The starting design is a 71-residue helical minibinder, modelled against a WH1 domain-containing protein from Gnathostomata. Its second helix lies across the target's strands, while its first helix adds contacts alongside. All structures and outcomes described here are computed, not measured.

Target sequence: MSETSICQARATVMLYDDANKKWVPSGNGPQVFSRVHIYHNPSNNTFRVVGRKIQQDQQVVINCPIAKGLKYNQATASFHQWRDMRQVWGLNFGSKEDAMLFANGMHHALEVLEGTASVGTAGPRPVNNGPSAEELEQQRR

Starting design: NEEELEEFEEAVDAFEEFVEEEDPEEFVEAFYQFLLSRAEAMARGPNARAYRRLARRLRRLFRRFYRRLAQ

Folding the sequences together gives this model.
Amino acid sequence: MSETSICQARATVMLYDDANKKWVPSGNGPQVFSRVHIYHNPSNNTFRVVGRKIQQDQQVVINCPIAKGLKYNQATASFHQWRDMRQVWGLNFGSKEDAMLFANGMHHALEVLEGTASVGTAGPRPVNNGPSAEELEQQRR
Amino acid sequence: NEEELEEFEEAVDAFEEFVEEEDPEEFVEAFYQFLLSRAEAMARGPNARAYRRLARRLRRLFRRFYRRLAQ
Repeated sequence: MSETSICQARATVMLYDDANKKWVPSGNGPQVFSRVHIYHNPSNNTFRVVGRKIQQDQQVVINCPIAKGLKYNQATASFHQWRDMRQVWGLNFGSKEDAMLFANGMHHALEVLEGTASVGTAGPRPVNNGPSAEELEQQRR
Repeated sequence: NEEELEEFEEAVDAFEEFVEEEDPEEFVEAFYQFLLSRAEAMARGPNARAYRRLARRLRRLFRRFYRRLAQ
């Protein structure tokens, strides 16, 4: 399987502990930075967030598919959060630059997911939702 | 420092907008708890008075949000 990383950032990966009403580090052992990627699988046009500690054990601390319609909340300039079906994830970035790069990658993934729904991207299949890109290009000339 | 305070004030303003939406996500509490914890931690350092005021504001906003849900 040839997934491609579309962005990477350094962050501490956090989970919201609903029972204790607090954020806790994901994974075992001490809280350390991870290298967090957004991977794209071009064969089925899906995306996921995968993060590994920058320590020797390289423990995977997040492997989260990005679902269509995910609400990505930039709570602060350096802490972003979202949820999947059962967990609320947080990324505490090492820098605002990393936070912005990751947010841009997430928004790109979400834009692709919105435009390519499960309706399939194979071949031109005009739906009753408006003119195609070719029709718009001709009209805009 | 004052830049951090200004950025945090913007985050609290964003939280207020977030809880006023008609379709709030299930993680409103997670957002609140992060901001509240941050404000309380920062209240131990410079600008403590401003951060305590922001913590009180966060508590009011969250309480108002939950009152709407209970009705």

On the binder's second helix, Phe27 rests among target Lys71, Asn73, Gln81, Trp82 and Val88. Binder Ala30 meets target Tyr16 and Trp23, binder Phe31 meets target Asn73 and Ala75, and binder Phe34 lies against target Trp23, Thr76 and Phe79. Around them, binder Glu7, Glu26 and Glu29 form salt bridges with target Lys96, Arg83 and Lys21, respectively. Each round makes replacements in the template, meaning the best binder so far.

Q: What happens with Ala30Gln, on the second helix?

A: The modelled interface deteriorates sharply, and the template stays. Alanine fits against target Tyr16 and Trp23, and its backbone hydrogen bonds to that tryptophan. With glutamine, the binder cannot be placed reliably, which suggests that a longer, polar side chain lacks room beside these rings.

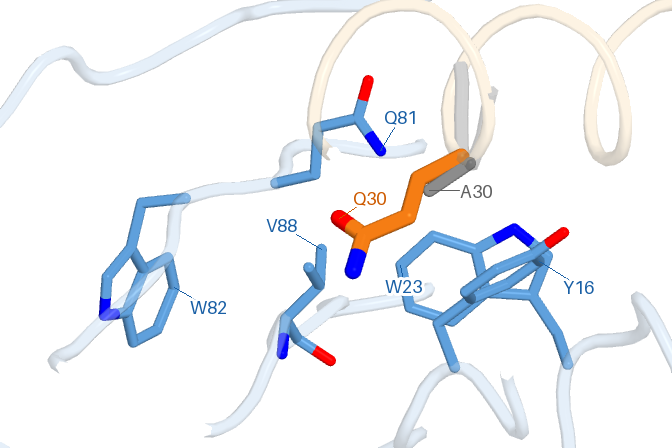
Ala30Gln overlaid on the template's pose near target Tyr16 and Trp23, with the old side chain gray, the new one orange and target residues blue. Each close-up shows one of several predicted models, with close polar atoms joined by dashes; the discussion ignores those that don't recur across predictions.

Q: How does Phe27Val, a turn earlier on that helix, fare?

A: It brings a large deterioration in the modelled interface and is dropped. Valine touches target Arg83 and makes a backbone hydrogen bond to target Gln81, but gives up the ring's broad packing, including that on target Trp82 and Val88. New contacts elsewhere do not compensate. Valine is hydrophobic too, but probably too short to fill this site.

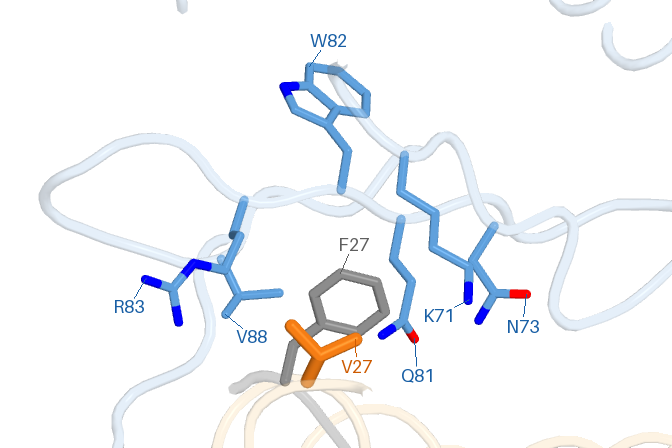
Phe27Val among target Asn73, Gln81, Trp82, Arg83 and Val88.

Q: What does a positive charge, Ala30Lys, do?

A: The modelled interface deteriorates greatly, so alanine stays. No dependable pose emerges to compare with alanine's close fit on target Tyr16 and Trp23. Lysine can lie favorably over aromatic rings, but here its length and the cost of burying a charge likely dominate.

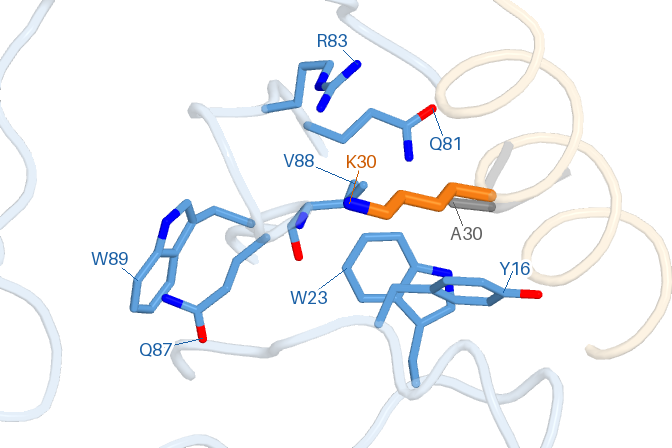
Ala30Lys overlaid on the template's pose beside target Tyr16, Trp23 and Val88.

Q: What comes of changing two neighbors, Glu26Lys/Phe27Arg?

A: The modelled interface deteriorates severely, and neither is kept. In the template, binder Glu26 pairs with target Arg83 and binder Phe27 packs next door, whereas the variant has no trustworthy placement. Positive charges near target Arg83 and Lys71 may be repelled, though that cannot be separated from the loss of the ring.

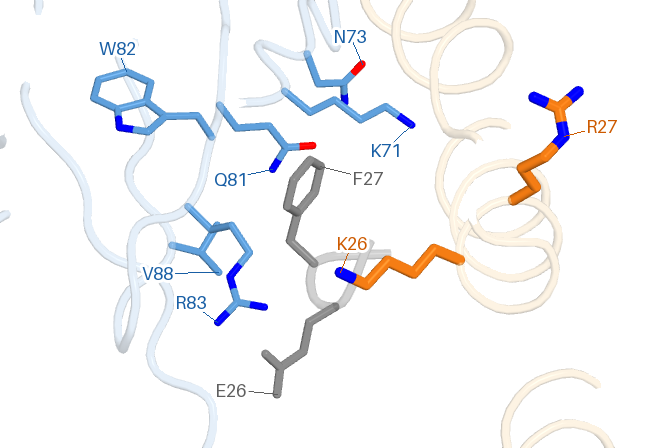
Glu26Lys/Phe27Arg overlaid on the template's pose near target Lys71, Trp82 and Arg83.

Q: How does an aromatic replacement, Ala30Trp, compare?

A: The deterioration in the modelled interface is large, leaving the template unchanged. Tryptophan might in principle stack with target Tyr16 or Trp23, yet the binder's position becomes uncertain. Its bulk presumably prevents the close approach that alanine's backbone hydrogen bond requires.

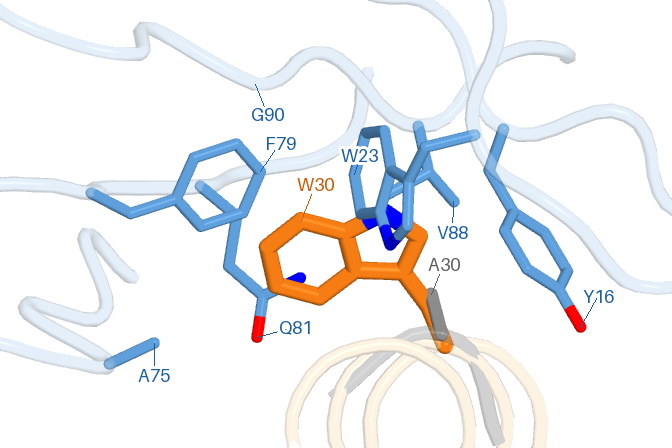
Ala30Trp overlaid on the template's pose among target Tyr16, Trp23 and Phe79.

Q: On the first helix, what follows from Phe18Val?

A: The modelled interface deteriorates, and phenylalanine is retained. Its ring leans on target Lys71, while valine makes no lasting contact with the target. Binder Phe27 also stops packing against target Gln81, so the larger residue may help seat the neighboring helix.

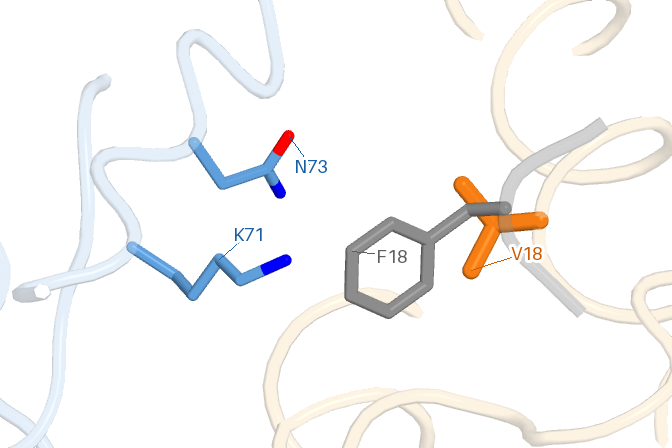
Phe18Val with target Lys71 and Asn73.

Q: What is the effect of Ala30Phe?

A: The modelled interface deteriorates steeply, and the replacement is discarded. Alanine's fit against target Tyr16 and Trp23 gives way to an unresolved pose. Polar, charged and aromatic side chains have now behaved alike here, pointing to size as the shared problem.

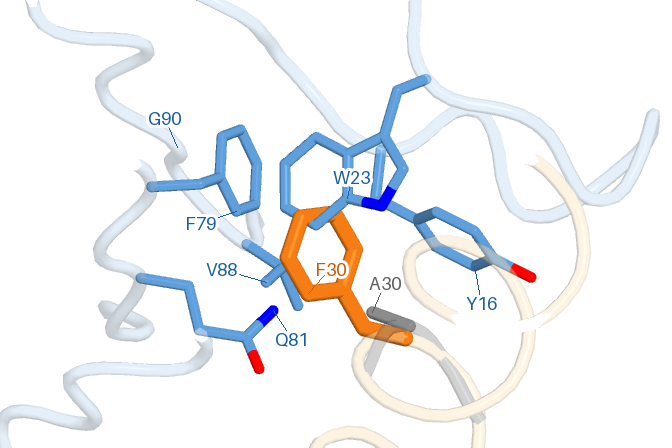
Ala30Phe overlaid on the template's pose near target Tyr16, Trp23 and Phe79.

Q: Farther along the second helix, what does Ser37Gln/Arg38Lys do?

A: The modelled interface improves, and this variant becomes the template. Serine has no stable partner on the target, but the longer glutamine hydrogen bonds to the backbone of target Trp23. Position 38 makes no persistent contact before or after. Binder Phe18 also gains packing on target Asn73, and binder Phe31 on target Thr76. The new hydrogen bond is a plausible contributor, but neither replacement is tested alone.

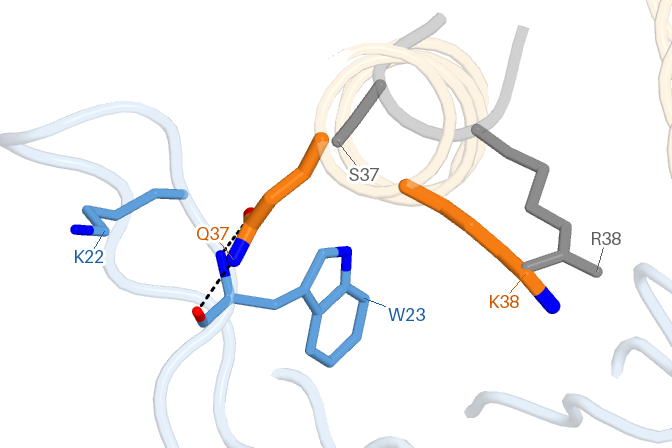
Ser37Gln/Arg38Lys with target Lys22 and Trp23.

Q: What does adding a hydroxyl through Phe31Tyr change?

A: It improves the modelled interface and joins the template. The ring keeps target Ala75 as a partner and trades target Thr76 for Asn73. Binder Phe18 and Asp23 gain packing on target Lys71, and binder Glu21 forms a salt bridge with it. Meanwhile, binder Ala11 leaves target Thr76, binder Glu26 loses its salt bridge, and binder Gln37 loses its hydrogen bond. Tyrosine may suit this partly polar surface, but the mixed changes offer no single explanation.

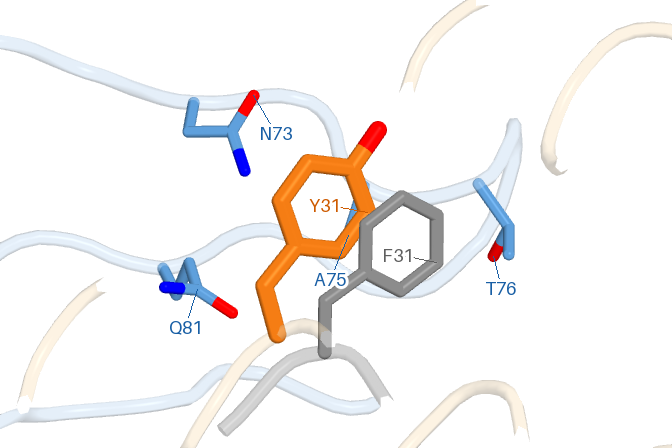
Phe31Tyr beside target Asn73, Ala75 and Thr76.

Q: How does the template respond to Phe27Arg/Leu35Phe?

A: Its modelled interface deteriorates heavily, so both are set aside. Binder Phe27 had packed against target Asn73, Gln81, Trp82, Arg83 and Val88, while binder Leu35 only grazed target Ala75 and Thr76. The variant finds no convincing pose. Arginine beside target Arg83 is the likelier culprit, although added bulk at position 35 could contribute.

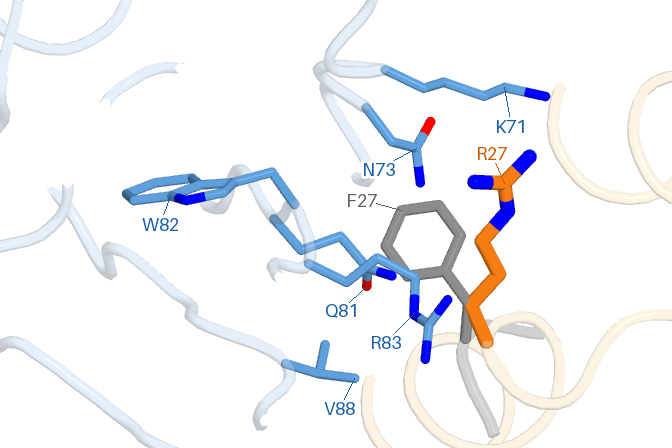
Phe27Arg overlaid on the template's pose among target Gln81, Trp82, Arg83 and Val88.

Q: What happens when Ala30Leu/Tyr31Trp enlarges two adjacent side chains?

A: The modelled interface deteriorates greatly, and the template stands. Leucine touches target Tyr16, Trp23 and Val88, but alanine's backbone hydrogen bond is gone. Tryptophan keeps tyrosine's packing and adds hydrogen bonds with target Ala75 and Gln81, while binder Phe18 and Glu21 lose their hold on target Lys71. The extra bulk may shift the binder, so that local gains cost contacts elsewhere.

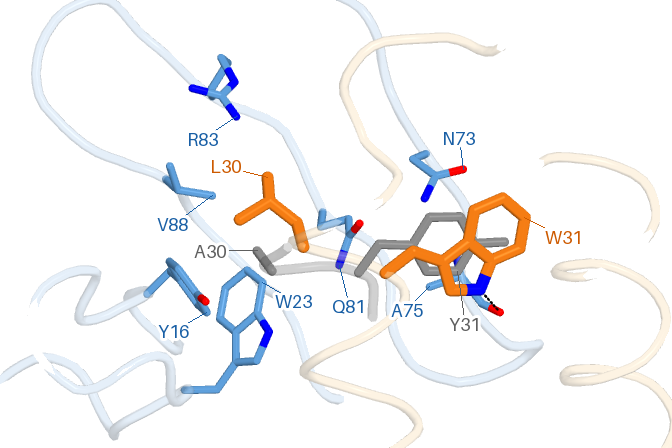
Ala30Leu/Tyr31Trp with target Tyr16, Trp23, Asn73 and Ala75.

Q: Back on the first helix, how does Glu7Gly/Phe18Gln fare?

A: A large deterioration of the modelled interface follows, and the pair is dropped. Glycine removes the salt bridge to target Lys96, and glutamine only brushes target Lys71, where phenylalanine had packed on both it and target Asn73. Glycine also tends to loosen helices. Any of these effects could share the blame.

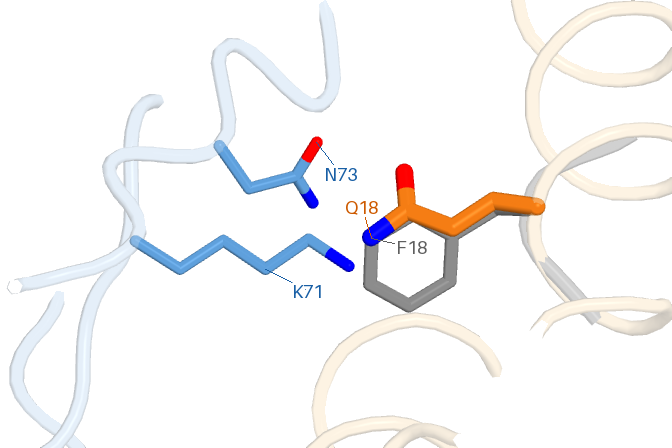
Phe18Gln near target Lys71 and Asn73.

Q: What results from Pro24Asp/Tyr31Met, in the connecting loop and second helix?

A: The modelled interface improves, and both enter the template. Aspartate keeps proline's contact with target Arg83 and adds a salt bridge, while binder Glu26 regains its own bridge to that arginine. Methionine gives up target Asn73, stays against target Ala75, and hydrogen bonds through its backbone to target Gln81. Target Lys71 loses some packing and now pairs with binder Glu22 instead of Glu21. Better charge matching and methionine's flexibility may both help, but their shares are unknown.

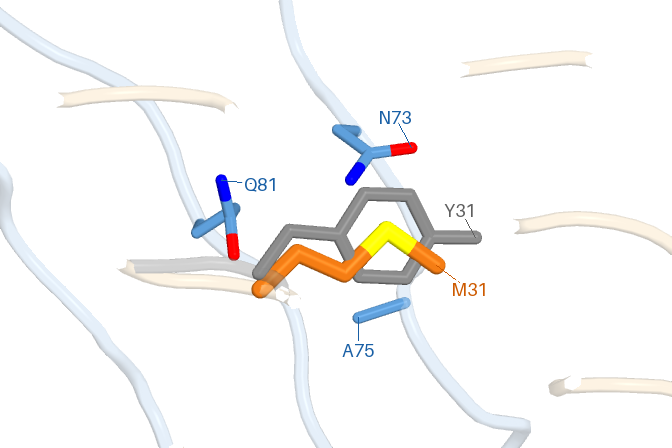
Tyr31Met beside target Asn73, Ala75 and Gln81.

Q: What does Glu7Tyr/Ala30Trp, with a replacement on each contacting helix, produce?

A: The modelled interface deteriorates sharply, and neither carries forward. Binder Glu7 had paired with target Lys96, and binder Ala30 had nestled against target Tyr16 and Trp23. Now no pose is well supported. Ala30Trp did similar harm alone, so this says little about tyrosine at position 7.

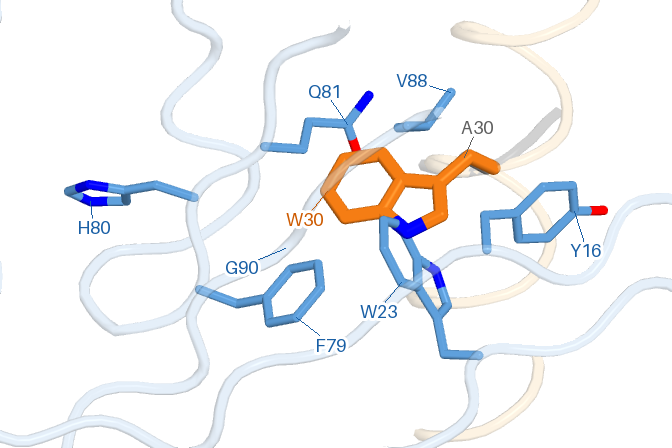
Ala30Trp overlaid on the template's pose near target Tyr16, Trp23 and Phe79.

Q: How does Asp24Tyr/Met31Gln compare with the template?

A: The modelled interface deteriorates, so aspartate and methionine remain. Tyrosine still touches target Arg83 but cannot form a salt bridge, and binder Glu26 loses its bridge too. Glutamine preserves methionine's contacts and adds a hydrogen bond to target Asn73, while binder Glu29 loses one to target Tyr16. Lost charge pairing is a reasonable explanation, though glutamine may play a part.

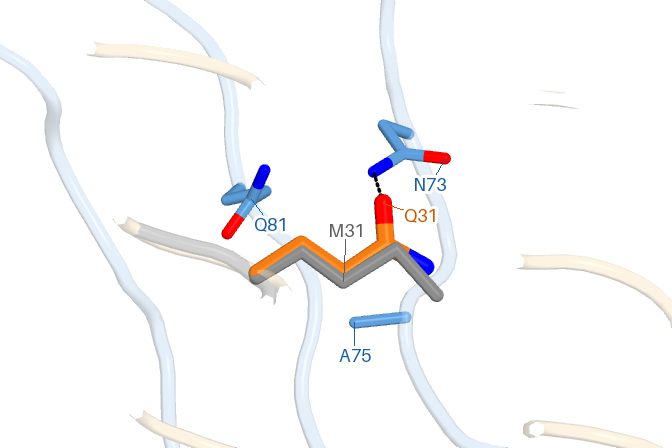
Met31Gln with target Asn73, Ala75 and Gln81.

Q: What comes of introducing two methionines, Ala11Met/Phe34Met?

A: The modelled interface deteriorates by a wide margin, and the template is unchanged. Binder position 11 touches target Thr76 either way. At position 34, methionine still reaches target Trp23 and Phe79 but no longer Thr76. A flat ring probably fits this aromatic patch better, though crowding at position 11 is also possible. The small change in contacts does not fully explain so large a decline.

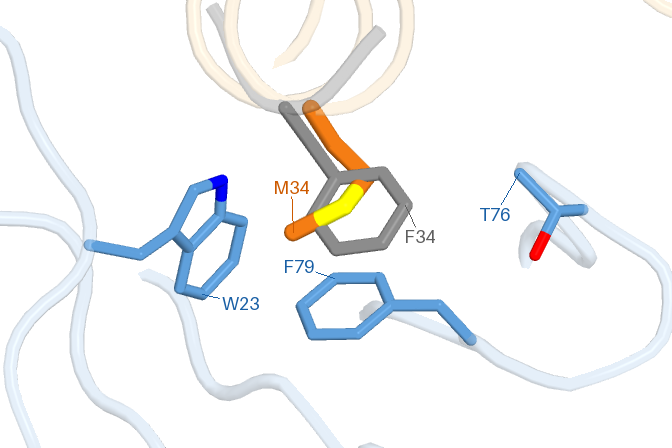
Phe34Met among target Trp23, Thr76 and Phe79.

The best design of the series carries Pro24Asp/Phe31Met/Ser37Gln/Arg38Lys relative to the start. Its modelled interface is greatly improved overall and is predicted with confidence.

Final design: NEEELEEFEEAVDAFEEFVEEEDDEEFVEAMYQFLLQKAEAMARGPNARAYRRLARRLRRLFRRFYRRLAQ

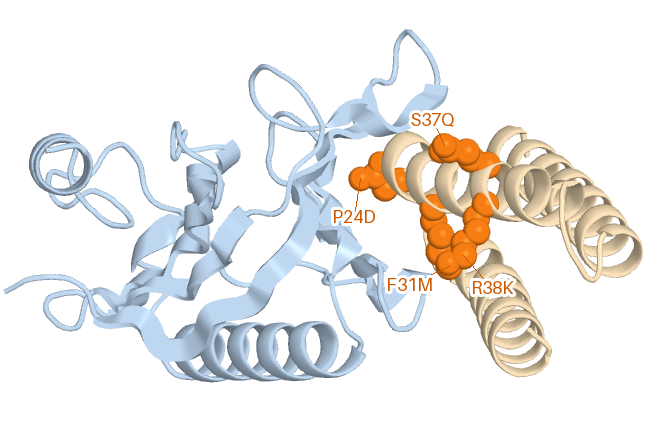
The whole final complex, with the target pale blue, the binder pale orange and side chains that differ from the start as orange spheres.

Against this target, the predictions favor a helix that lies close to target Tyr16 and Trp23, with a small alanine at binder position 30. Phenylalanine is favored at binder positions 27 and 18, and probably at 34, where the evidence comes from a paired change. At position 31, tyrosine outperforms phenylalanine, and the best design has methionine, tested only together with binder Asp24.

Around this core, the favored design sets acidic residues opposite the target's basic ones: binder Asp24 and Glu26 at target Arg83, and binder Glu7, Glu22 and Glu29 at target Lys96, Lys71 and Lys21, respectively. Binder Gln37 and Lys38 are favored as a pair, though neither holds a steady contact in the final model. The predictions argue against enlarging position 30, shrinking the rings at 18 and 27, and placing positive charge beside target Arg83.